# A minibinder against HypC, mutation by mutation

The target is the archaeal hydrogenase isoenzymes formation protein HypC.

Target sequence: MCLGVYGKVVRVEEELAVVDFGGGLTKDALVGVEEIREGDYVVVHAGTIVSRLSDEEFMEVFRYVEEAAKQLAQIESRAAEYLESIKMRLEKLEENLSRQK

Starting binder sequence: NPEKILAILEYFIKTGRMGRAEFFFYTLKEFLEKIQEKSESEEAKEMAKILLKEMEKIMEKAEKQ

The two are predicted to dock like this:
């Protein structure tokens, strides 16, 4: 279910942030970029936040991840499960953005 | 078709969207590593290895700029 490398910032504690990777799994990550706030979408690599995306940027890049998963499904059956998890997250994100606008 | 995947990554870099490029790269890297580790198909493992290596080259080149 969890993609394993991205999450949502639940809280910021100076040089650390608590990141929710989905399914209730949270872990601490070092803040490696500026302007991290609660609710930001982030990419974590080797325990450090290396990228921050707005809600709109996050949705856009996930559509491209979906496209990549379709290409991979031609060579690996597990890519179909990956594709489904991405679609589910996109649907949830679209619902959240609609409520905010 | 891995050429499209590389084209997407290069597009984000070319247009100055490094946050998106990094997100796309690291998300796929994790999955490609799982294919290399767990797939029963040696063809899929080799393709995942080649694709990840090419994506890493693109990212490294972008960091020099």
């Amino acid at each position: 279910m969890c993609l394993g490398v991205y999450g949502k910032v639940v809280r910021v504690e100076e040089e650390l942030a608590v990141v929710d990777f989905g399914g209730g799994l949270t872990k601490d990550a070092l803040v490696g970029v500026e302007e991290i706030r609660e609710g930001d979408y982030v990419v974590v690599h080797a325990g450090t936040i290396v990228s921050r995306l707005s809600d709109e940027e996050f949705m856009e890049v996930f559509r491209y991840v979906e496209e990549a998963a379709k290409q991979l499904a031609q060579i690996e059956s597990r890519a179909a499960e990956y594709l489904e998890s991405i679609k589910m997250r996109l649907e949830k994100l679209e619902e959240n953005l609609s409520r905010q606008k | 078709n891995p050429e499209k995947i590389l084209a997407i990554l290069e597009y984000f870099i070319k247009t100055g969207r490094m946050g998106r490029a990094e997100f796309f790269f690291y998300t796929l890297k994790e999955f490609l590593e799982k294919i290399q580790e767990k797939s029963e198909s040696e063809e899929a493992k080799e393709m995942a290895k080649i694709l990840l290596k090419e994506m890493e080259k693109i990212m490294e080149k972008a960091e020099k700029q």

All structures here are computed, so read every effect on binding as a prediction rather than a measurement.

## p.Tyr11Gly and p.Leu28Ala

Applied to the starting binder, p.Tyr11Gly and p.Leu28Ala bring a large predicted loss. The binder's Leu28, in helix 2, rests against target Ala68, while Tyr11 in helix 1 has no lasting partner on the target. The candidate cannot be placed reliably. Alanine may leave a gap and glycine may loosen its helix, but the effects cannot be separated. The starting design remains the parent sequence.

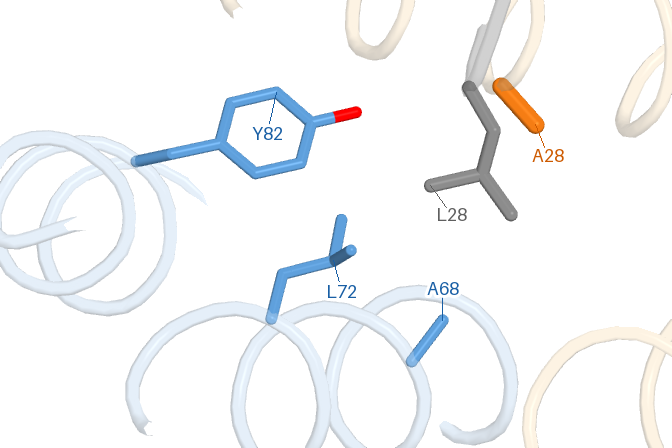
The p.Leu28Ala mutation laid onto the parent's pose near target Ala68, Leu72 and Tyr82, with the old side chain gray, the new one orange and target residues blue. Each close-up shows one of several predicted models, with close polar atoms joined by dashes; some don't hold up in repeat predictions, and the text doesn't count them.

## p.Leu32Met and p.Ile35Phe

The candidate carrying p.Leu32Met and p.Ile35Phe comes out behind in the prediction. In the parent sequence, these helix 2 residues lie against target Leu72 and Glu76, respectively. Both replacements stay hydrophobic, yet no dependable binding arrangement emerges, which suggests that shape matters here as well as nonpolar character.

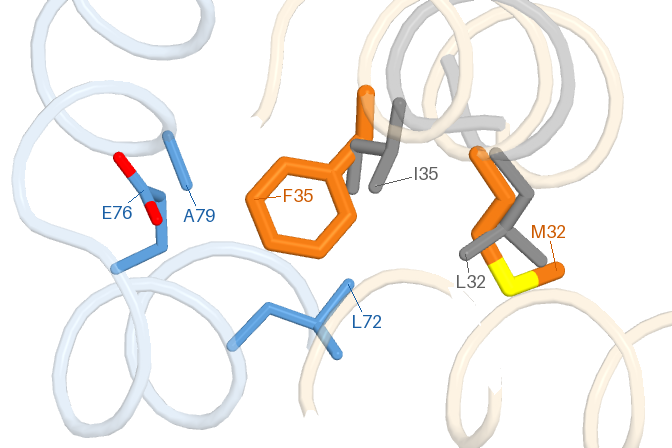
Mutations p.Leu32Met and p.Ile35Phe beside target Leu72, Glu76 and Ala79.

## p.Asn1His and p.Glu22Pro

Together, p.Asn1His and p.Glu22Pro are predicted to diminish binding sharply. The binder's terminal Asn1 only grazes target Gln71, and Glu22 brushes target Val50 and Ser51. The candidate's position on the target is uncertain. Proline is the likelier cause, since it removes a backbone hydrogen-bond donor from helix 2, which carries much of the interface.

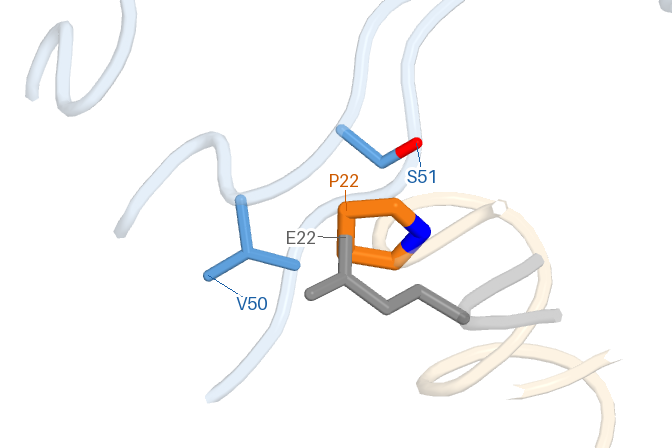
The p.Glu22Pro mutation laid onto the parent's pose near target Val50 and Ser51.

## p.Arg20Lys and p.Phe23Tyr

A predicted loss follows p.Arg20Lys and p.Phe23Tyr. On binder helix 2, Arg20 forms salt bridges with target Glu57 and Glu60, while Phe23 nestles among target Tyr6, Val43, Leu53, Phe58 and Val61. The candidate yields no trustworthy complex. Lysine keeps the charge but lacks arginine's broad hydrogen-bonding group, and tyrosine brings a hydroxyl to a nonpolar site; either could be costly.

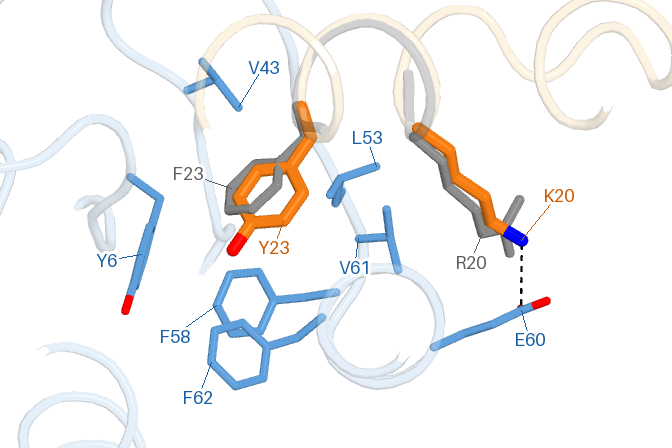
Mutations p.Arg20Lys and p.Phe23Tyr with target Tyr6, Val43, Leu53, Phe58, Glu60 and Val61.

## p.Ile5Ala and p.Glu30Leu

With p.Ile5Ala and p.Glu30Leu, the binder falls far behind in the prediction. Its Ile5 ordinarily sets helix 1 against target Ala68 and Leu72, and its Glu30 touches target Val5 from helix 2. The model finds no convincing placement for the candidate. Trimming isoleucine probably sacrifices hydrophobic packing, although the removal of glutamate's charge may also count.

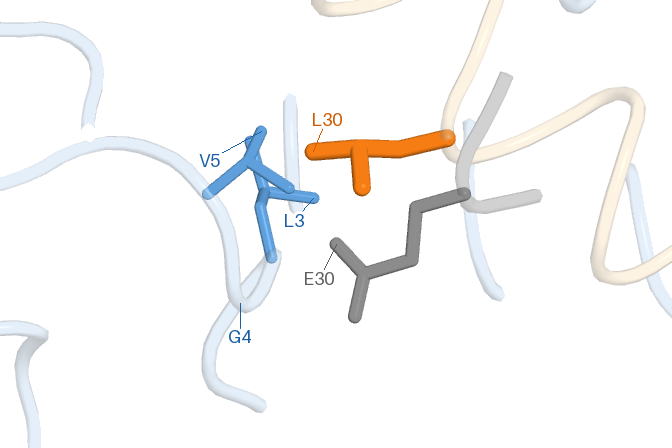
The p.Glu30Leu mutation laid onto the parent's pose near target Leu3, Gly4 and Val5.

## p.Arg20Ile and p.Ala44Leu

Combining p.Arg20Ile with p.Ala44Leu produces a steep predicted loss, and the bound arrangement is unresolved. Isoleucine cannot reproduce the salt bridges from binder Arg20 to target Glu57 and Glu60. Binder Ala44, in helix 3, only skims target Ile75 and Glu76, so its contacts say little about leucine's contribution. The parent sequence is still the starting design.

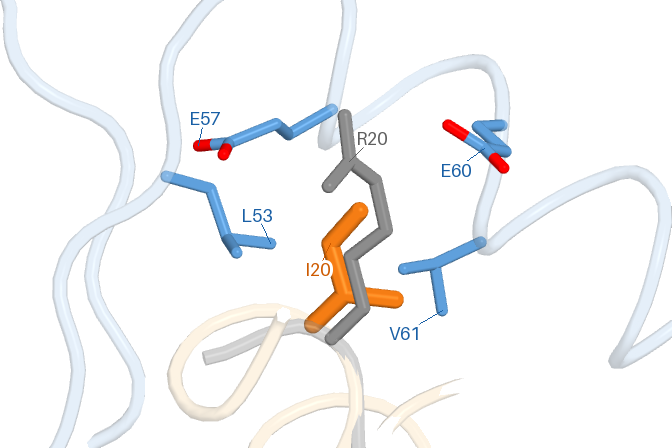
The p.Arg20Ile mutation beside target Leu53, Glu57, Glu60 and Val61.

## p.Asn1His and p.Phe23Met

The pairing of p.Asn1His with p.Phe23Met gives a predicted gain. Binder Met23 retains the ring's contacts with target Val43, Leu53, Phe58 and Val61, and exchanges Tyr6 for Phe62. Its flexible, nonpolar chain plausibly adapts well to this cluster. Target Ser51 now hydrogen-bonds to binder Glu22 in place of the Gly19 backbone. His1 has no persistent target contact, though an indirect contribution remains possible. Both mutations enter the parent sequence.

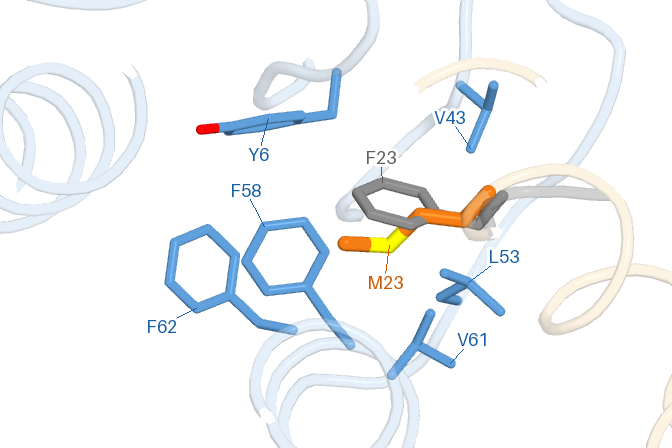
The p.Phe23Met mutation among target Tyr6, Val43, Leu53, Phe58, Val61 and Phe62.

## p.Ile8Phe and p.Phe12Leu

In helix 1, p.Ile8Phe and p.Phe12Leu are predicted to diminish binding. Both original residues lean on target Tyr64. The new Phe8 still does, but Leu12 loses steady contact with the target. The salt bridge from binder Lys4 to target Glu67 also disappears, as does the contact between binder Ile35 and target Glu76. A ring at position 8 apparently does not make up for the one removed at 12.

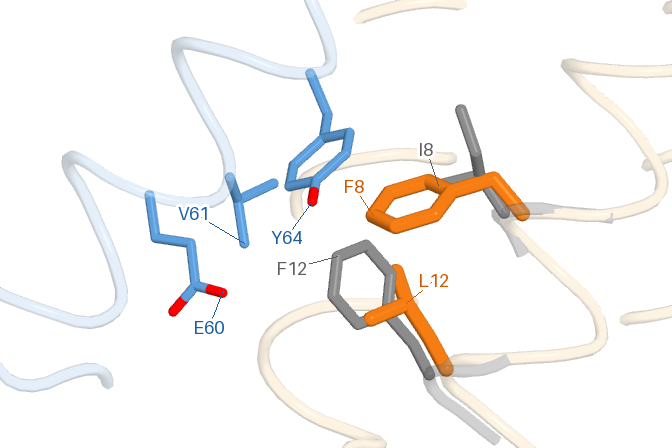
Mutations p.Ile8Phe and p.Phe12Leu near target Glu60, Val61 and Tyr64.

## p.Phe24Asp and p.Met47His

The prediction puts p.Phe24Asp with p.Met47His far behind the parent sequence. Binder Phe24 covers target Tyr64, Val65 and Ala68, and Met47 reaches from helix 3 to target Leu72 and Ile75. No reliable complex is obtained after the exchange. Aspartate is especially suspect, because burying a charge against nonpolar groups strips away its water without supplying a partner.

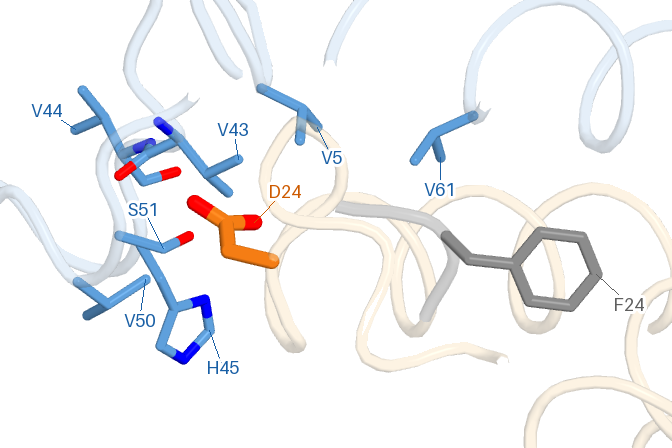
The p.Phe24Asp mutation laid onto the parent's pose, with target Val5, Val43, His45, Val50 and Val61.

## p.Met23Phe and p.Met47Glu

Predicted binding is essentially unchanged by p.Met23Phe and p.Met47Glu. The restored binder Phe23 trades target Phe62 for Tyr6, and the Gly19 backbone regains its hydrogen bond to target Ser51. Binder Glu47 keeps contact with target Ile75 but loses Leu72. Unless the effects cancel, position 23 accepts either hydrophobic residue and position 47 tolerates a charge. The parent sequence keeps both methionines.

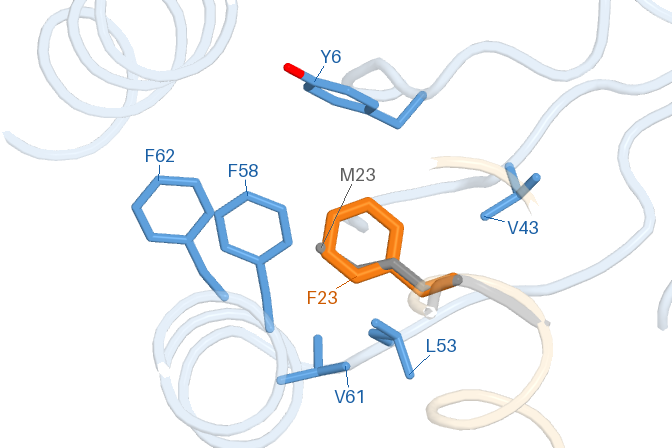
The p.Met23Phe mutation among target Tyr6, Val43, Leu53, Phe58, Val61 and Phe62.

## p.Phe31Pro and p.Ile35Val

Introducing p.Phe31Pro and p.Ile35Val leads to a predicted loss. Binder Phe31 spans target Ala69, Leu72, Tyr82, Leu83 and Ile86, whereas proline reaches only Leu83 and Ile86. Binder Val35 stays against target Glu76 and adds Tyr82. Proline may distort helix 2, and valine is also a modest helix former, so the cost could lie in the backbone as much as in packing.

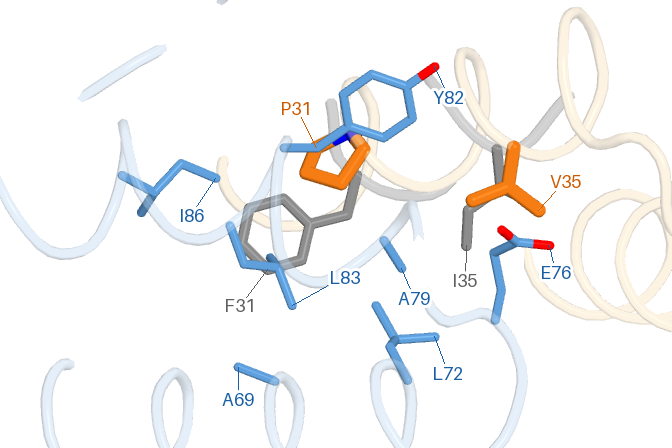
Mutations p.Phe31Pro and p.Ile35Val with target Ala69, Leu72, Glu76, Tyr82, Leu83 and Ile86.

## p.Glu22Ala and p.Tyr26Asn

The mutations p.Glu22Ala and p.Tyr26Asn are predicted to diminish binding greatly, leaving the candidate without a credible placement. Both affect the side of helix 2 that faces the target's strands. Alanine cannot make Glu22's hydrogen bond to target Ser51, and asparagine is probably too small and polar to replace Tyr26 across target Val43, His45 and Val50.

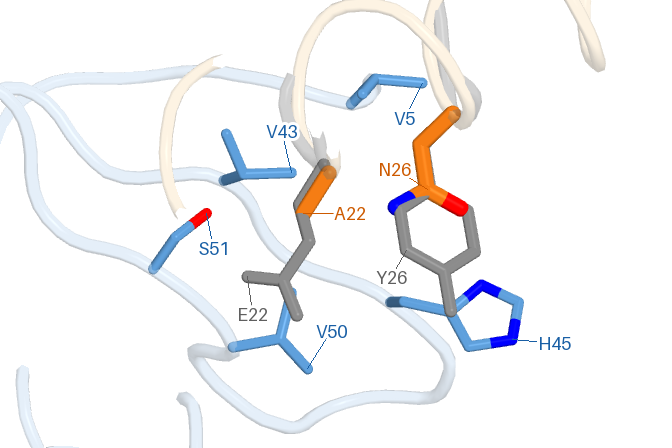
Mutations p.Glu22Ala and p.Tyr26Asn laid onto the parent's pose near target Val43, His45, Val50 and Ser51.

## p.Ile35Leu and p.Glu40Ser

The candidate with p.Ile35Leu and p.Glu40Ser comes out behind in the prediction. Binder Leu35 meets target Glu76 just as isoleucine does, and loop position 40 has no regular target contact before or after. These contacts leave the result unexplained.

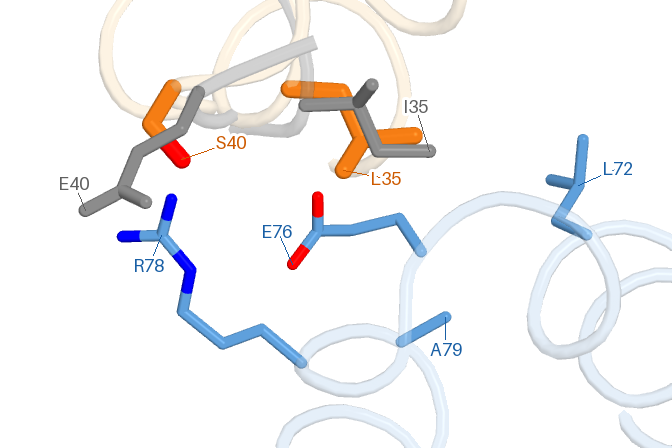
Mutations p.Ile35Leu and p.Glu40Ser with target Leu72, Glu76, Arg78 and Ala79.

## p.Pro2Leu and p.Thr27Ile

A large predicted gain accompanies p.Pro2Leu and p.Thr27Ile. Where binder Thr27 touches only target Val65, isoleucine also engages Tyr6, Phe58 and Phe62. It keeps threonine's branched shape while replacing the hydroxyl with hydrocarbon, which should suit this aromatic neighborhood. In helix 1, Pro2 merely grazes target Gln71, whereas Leu2 settles against Leu72.

Either mutation may supply much of the benefit, which comes despite the loss of the salt bridge between binder Lys4 and target Glu67. Both join His1 and Met23 in the parent sequence.

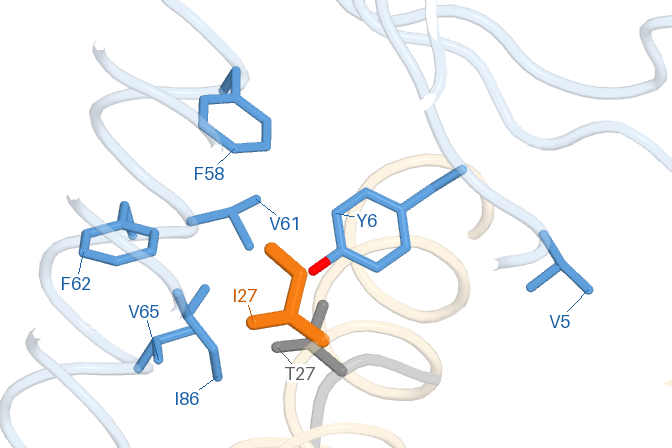
The p.Thr27Ile mutation among target Tyr6, Phe58, Val61, Phe62 and Val65.

## p.His1Phe and p.Arg20Met

Making p.His1Phe and p.Arg20Met together results in a predicted loss. Binder Phe1, like histidine, hardly engages target Gln71. Binder Met20 preserves contact with target Leu53, Glu57 and Val61 but cannot form arginine's salt bridges to Glu57 and Glu60. Binder Arg17 picks up Glu60, apparently without fully compensating. Charge pairing at position 20 seems valuable, although contacts also fall away at binder positions 31, 35 and 38.

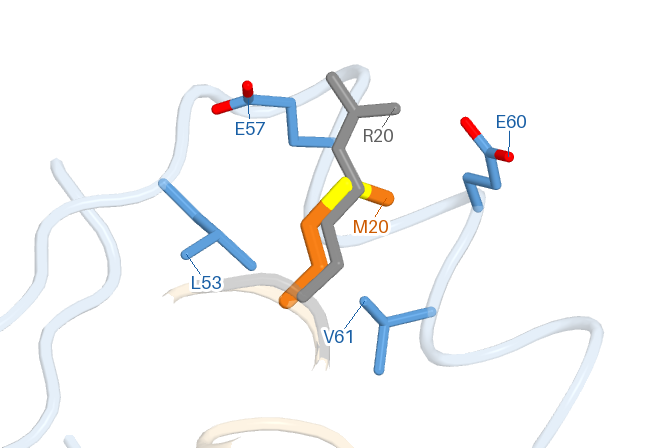
The p.Arg20Met mutation beside target Leu53, Glu57, Glu60 and Val61.

## p.Tyr11Arg and p.Ala44His

With p.Tyr11Arg and p.Ala44His, the prediction stays about level. Binder position 11 gives up a faint contact with target Tyr64. In helix 3, His44 goes well beyond alanine's light touch, lying against target Ile75 and hydrogen-bonding to its backbone and to Glu76. Meanwhile, binder Glu30 loses target Tyr6 and binder Leu32 loses target Leu72. These losses, or the cost of dehydrating polar groups, may offset the new bonds. Neither mutation is retained.

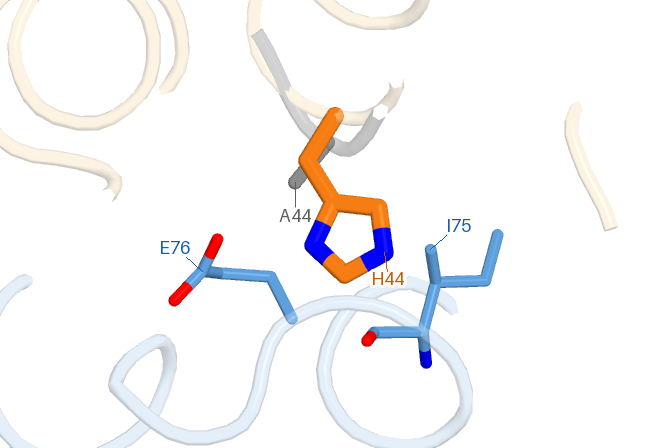
The p.Ala44His mutation next to target Ile75 and Glu76.

## p.Phe31Met and p.Lys38Arg

Jointly, p.Phe31Met and p.Lys38Arg are predicted to boost binding. Binder Met31 keeps target Leu83 and Ile86 but relinquishes Ala69, Leu72, Ala79 and Tyr82. Binder Arg38 stays against target Tyr82, without the backbone hydrogen bond that linked Lys38 to target Arg78. Binder Lys4 recovers its salt bridge to target Glu67.

The thinner local contacts do not account for the gain. Proline at 31 reaches the same target residues, but methionine should better preserve the helix, and arginine may pair well with a tyrosine ring. Both mutations pass into the parent sequence.

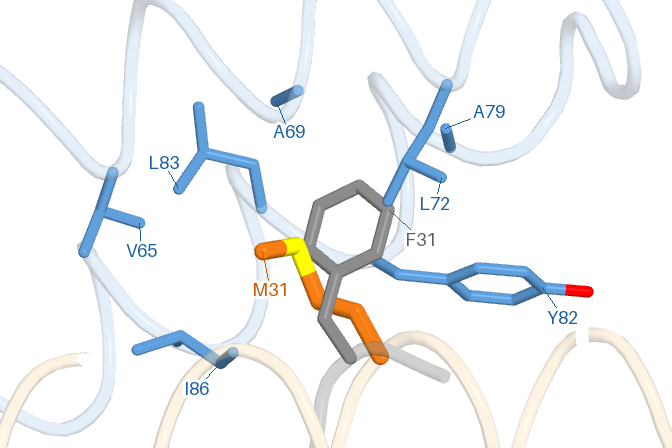
The p.Phe31Met mutation with target Ala69, Leu72, Ala79, Tyr82, Leu83 and Ile86.

## p.Lys29Ile and p.Glu30Ile

The adjacent mutations p.Lys29Ile and p.Glu30Ile leave the candidate far behind in the prediction. In the parent sequence, both helix 2 residues touch target Cys2, and Glu30 also hydrogen-bonds to target Tyr6 and forms a salt bridge with target Arg89. Ile29 makes no sustained target contact. Ile30 lies against target Tyr6 and Ile86 but supplies neither polar interaction, and binder Ile27 loses target Phe62. This part of the interface appears to need polar partners.

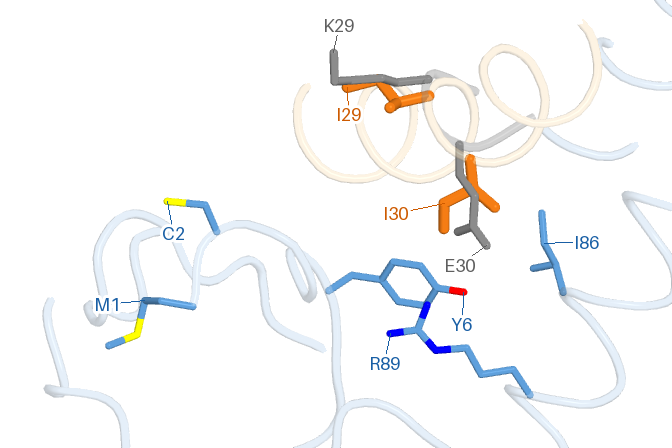
Mutations p.Lys29Ile and p.Glu30Ile with target Met1, Cys2, Tyr6, Ile86 and Arg89.

## The resulting design

The best design carries p.Asn1His, p.Pro2Leu, p.Phe23Met, p.Thr27Ile, p.Phe31Met and p.Lys38Arg. It comes out far ahead of the starting binder in the prediction, with a confidently modeled interface.

Final binder sequence: HLEKILAILEYFIKTGRMGRAEMFFYILKEMLEKIQERSESEEAKEMAKILLKEMEKIMEKAEKQ

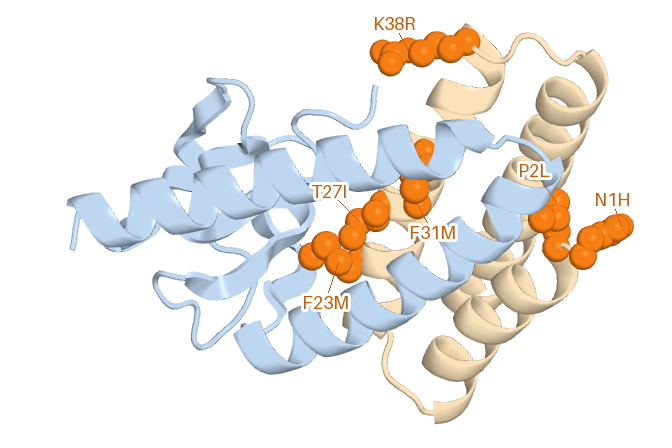
The whole final complex, with the target pale blue, the binder pale orange and side chains that differ from the start as orange spheres.

## What HypC asks of a binder

The predictions favor a hydrophobic face on binder helix 2. Position 23 takes methionine or phenylalanine against target Val43, Leu53, Phe58 and Val61, and position 27 suits isoleucine against target Tyr6, Phe58, Phe62 and Val65. Binder Phe24, Leu28, Leu32 and Ile35 follow the target helix from Tyr64 to Glu76, while Tyr26 covers target Val43 and His45 and Met31 meets target Leu83 and Ile86. Helix 1 adds nonpolar support through Leu2, Ile5, Ile8 and Phe12.

Around this face, the models favor complementary polar groups: binder Arg20 for target Glu57 and Glu60, binder Glu30 for target Tyr6 and Arg89, and binder Glu22 for target Ser51. Binder Arg38 fits beside target Tyr82.

Because the mutations come in pairs, each preference is an inference. On that basis, the predictions argue against proline inside helix 2, small or charged residues in the hydrophobic face, replacing Ile35, and exchanging Arg20 or Glu30 for nonpolar side chains.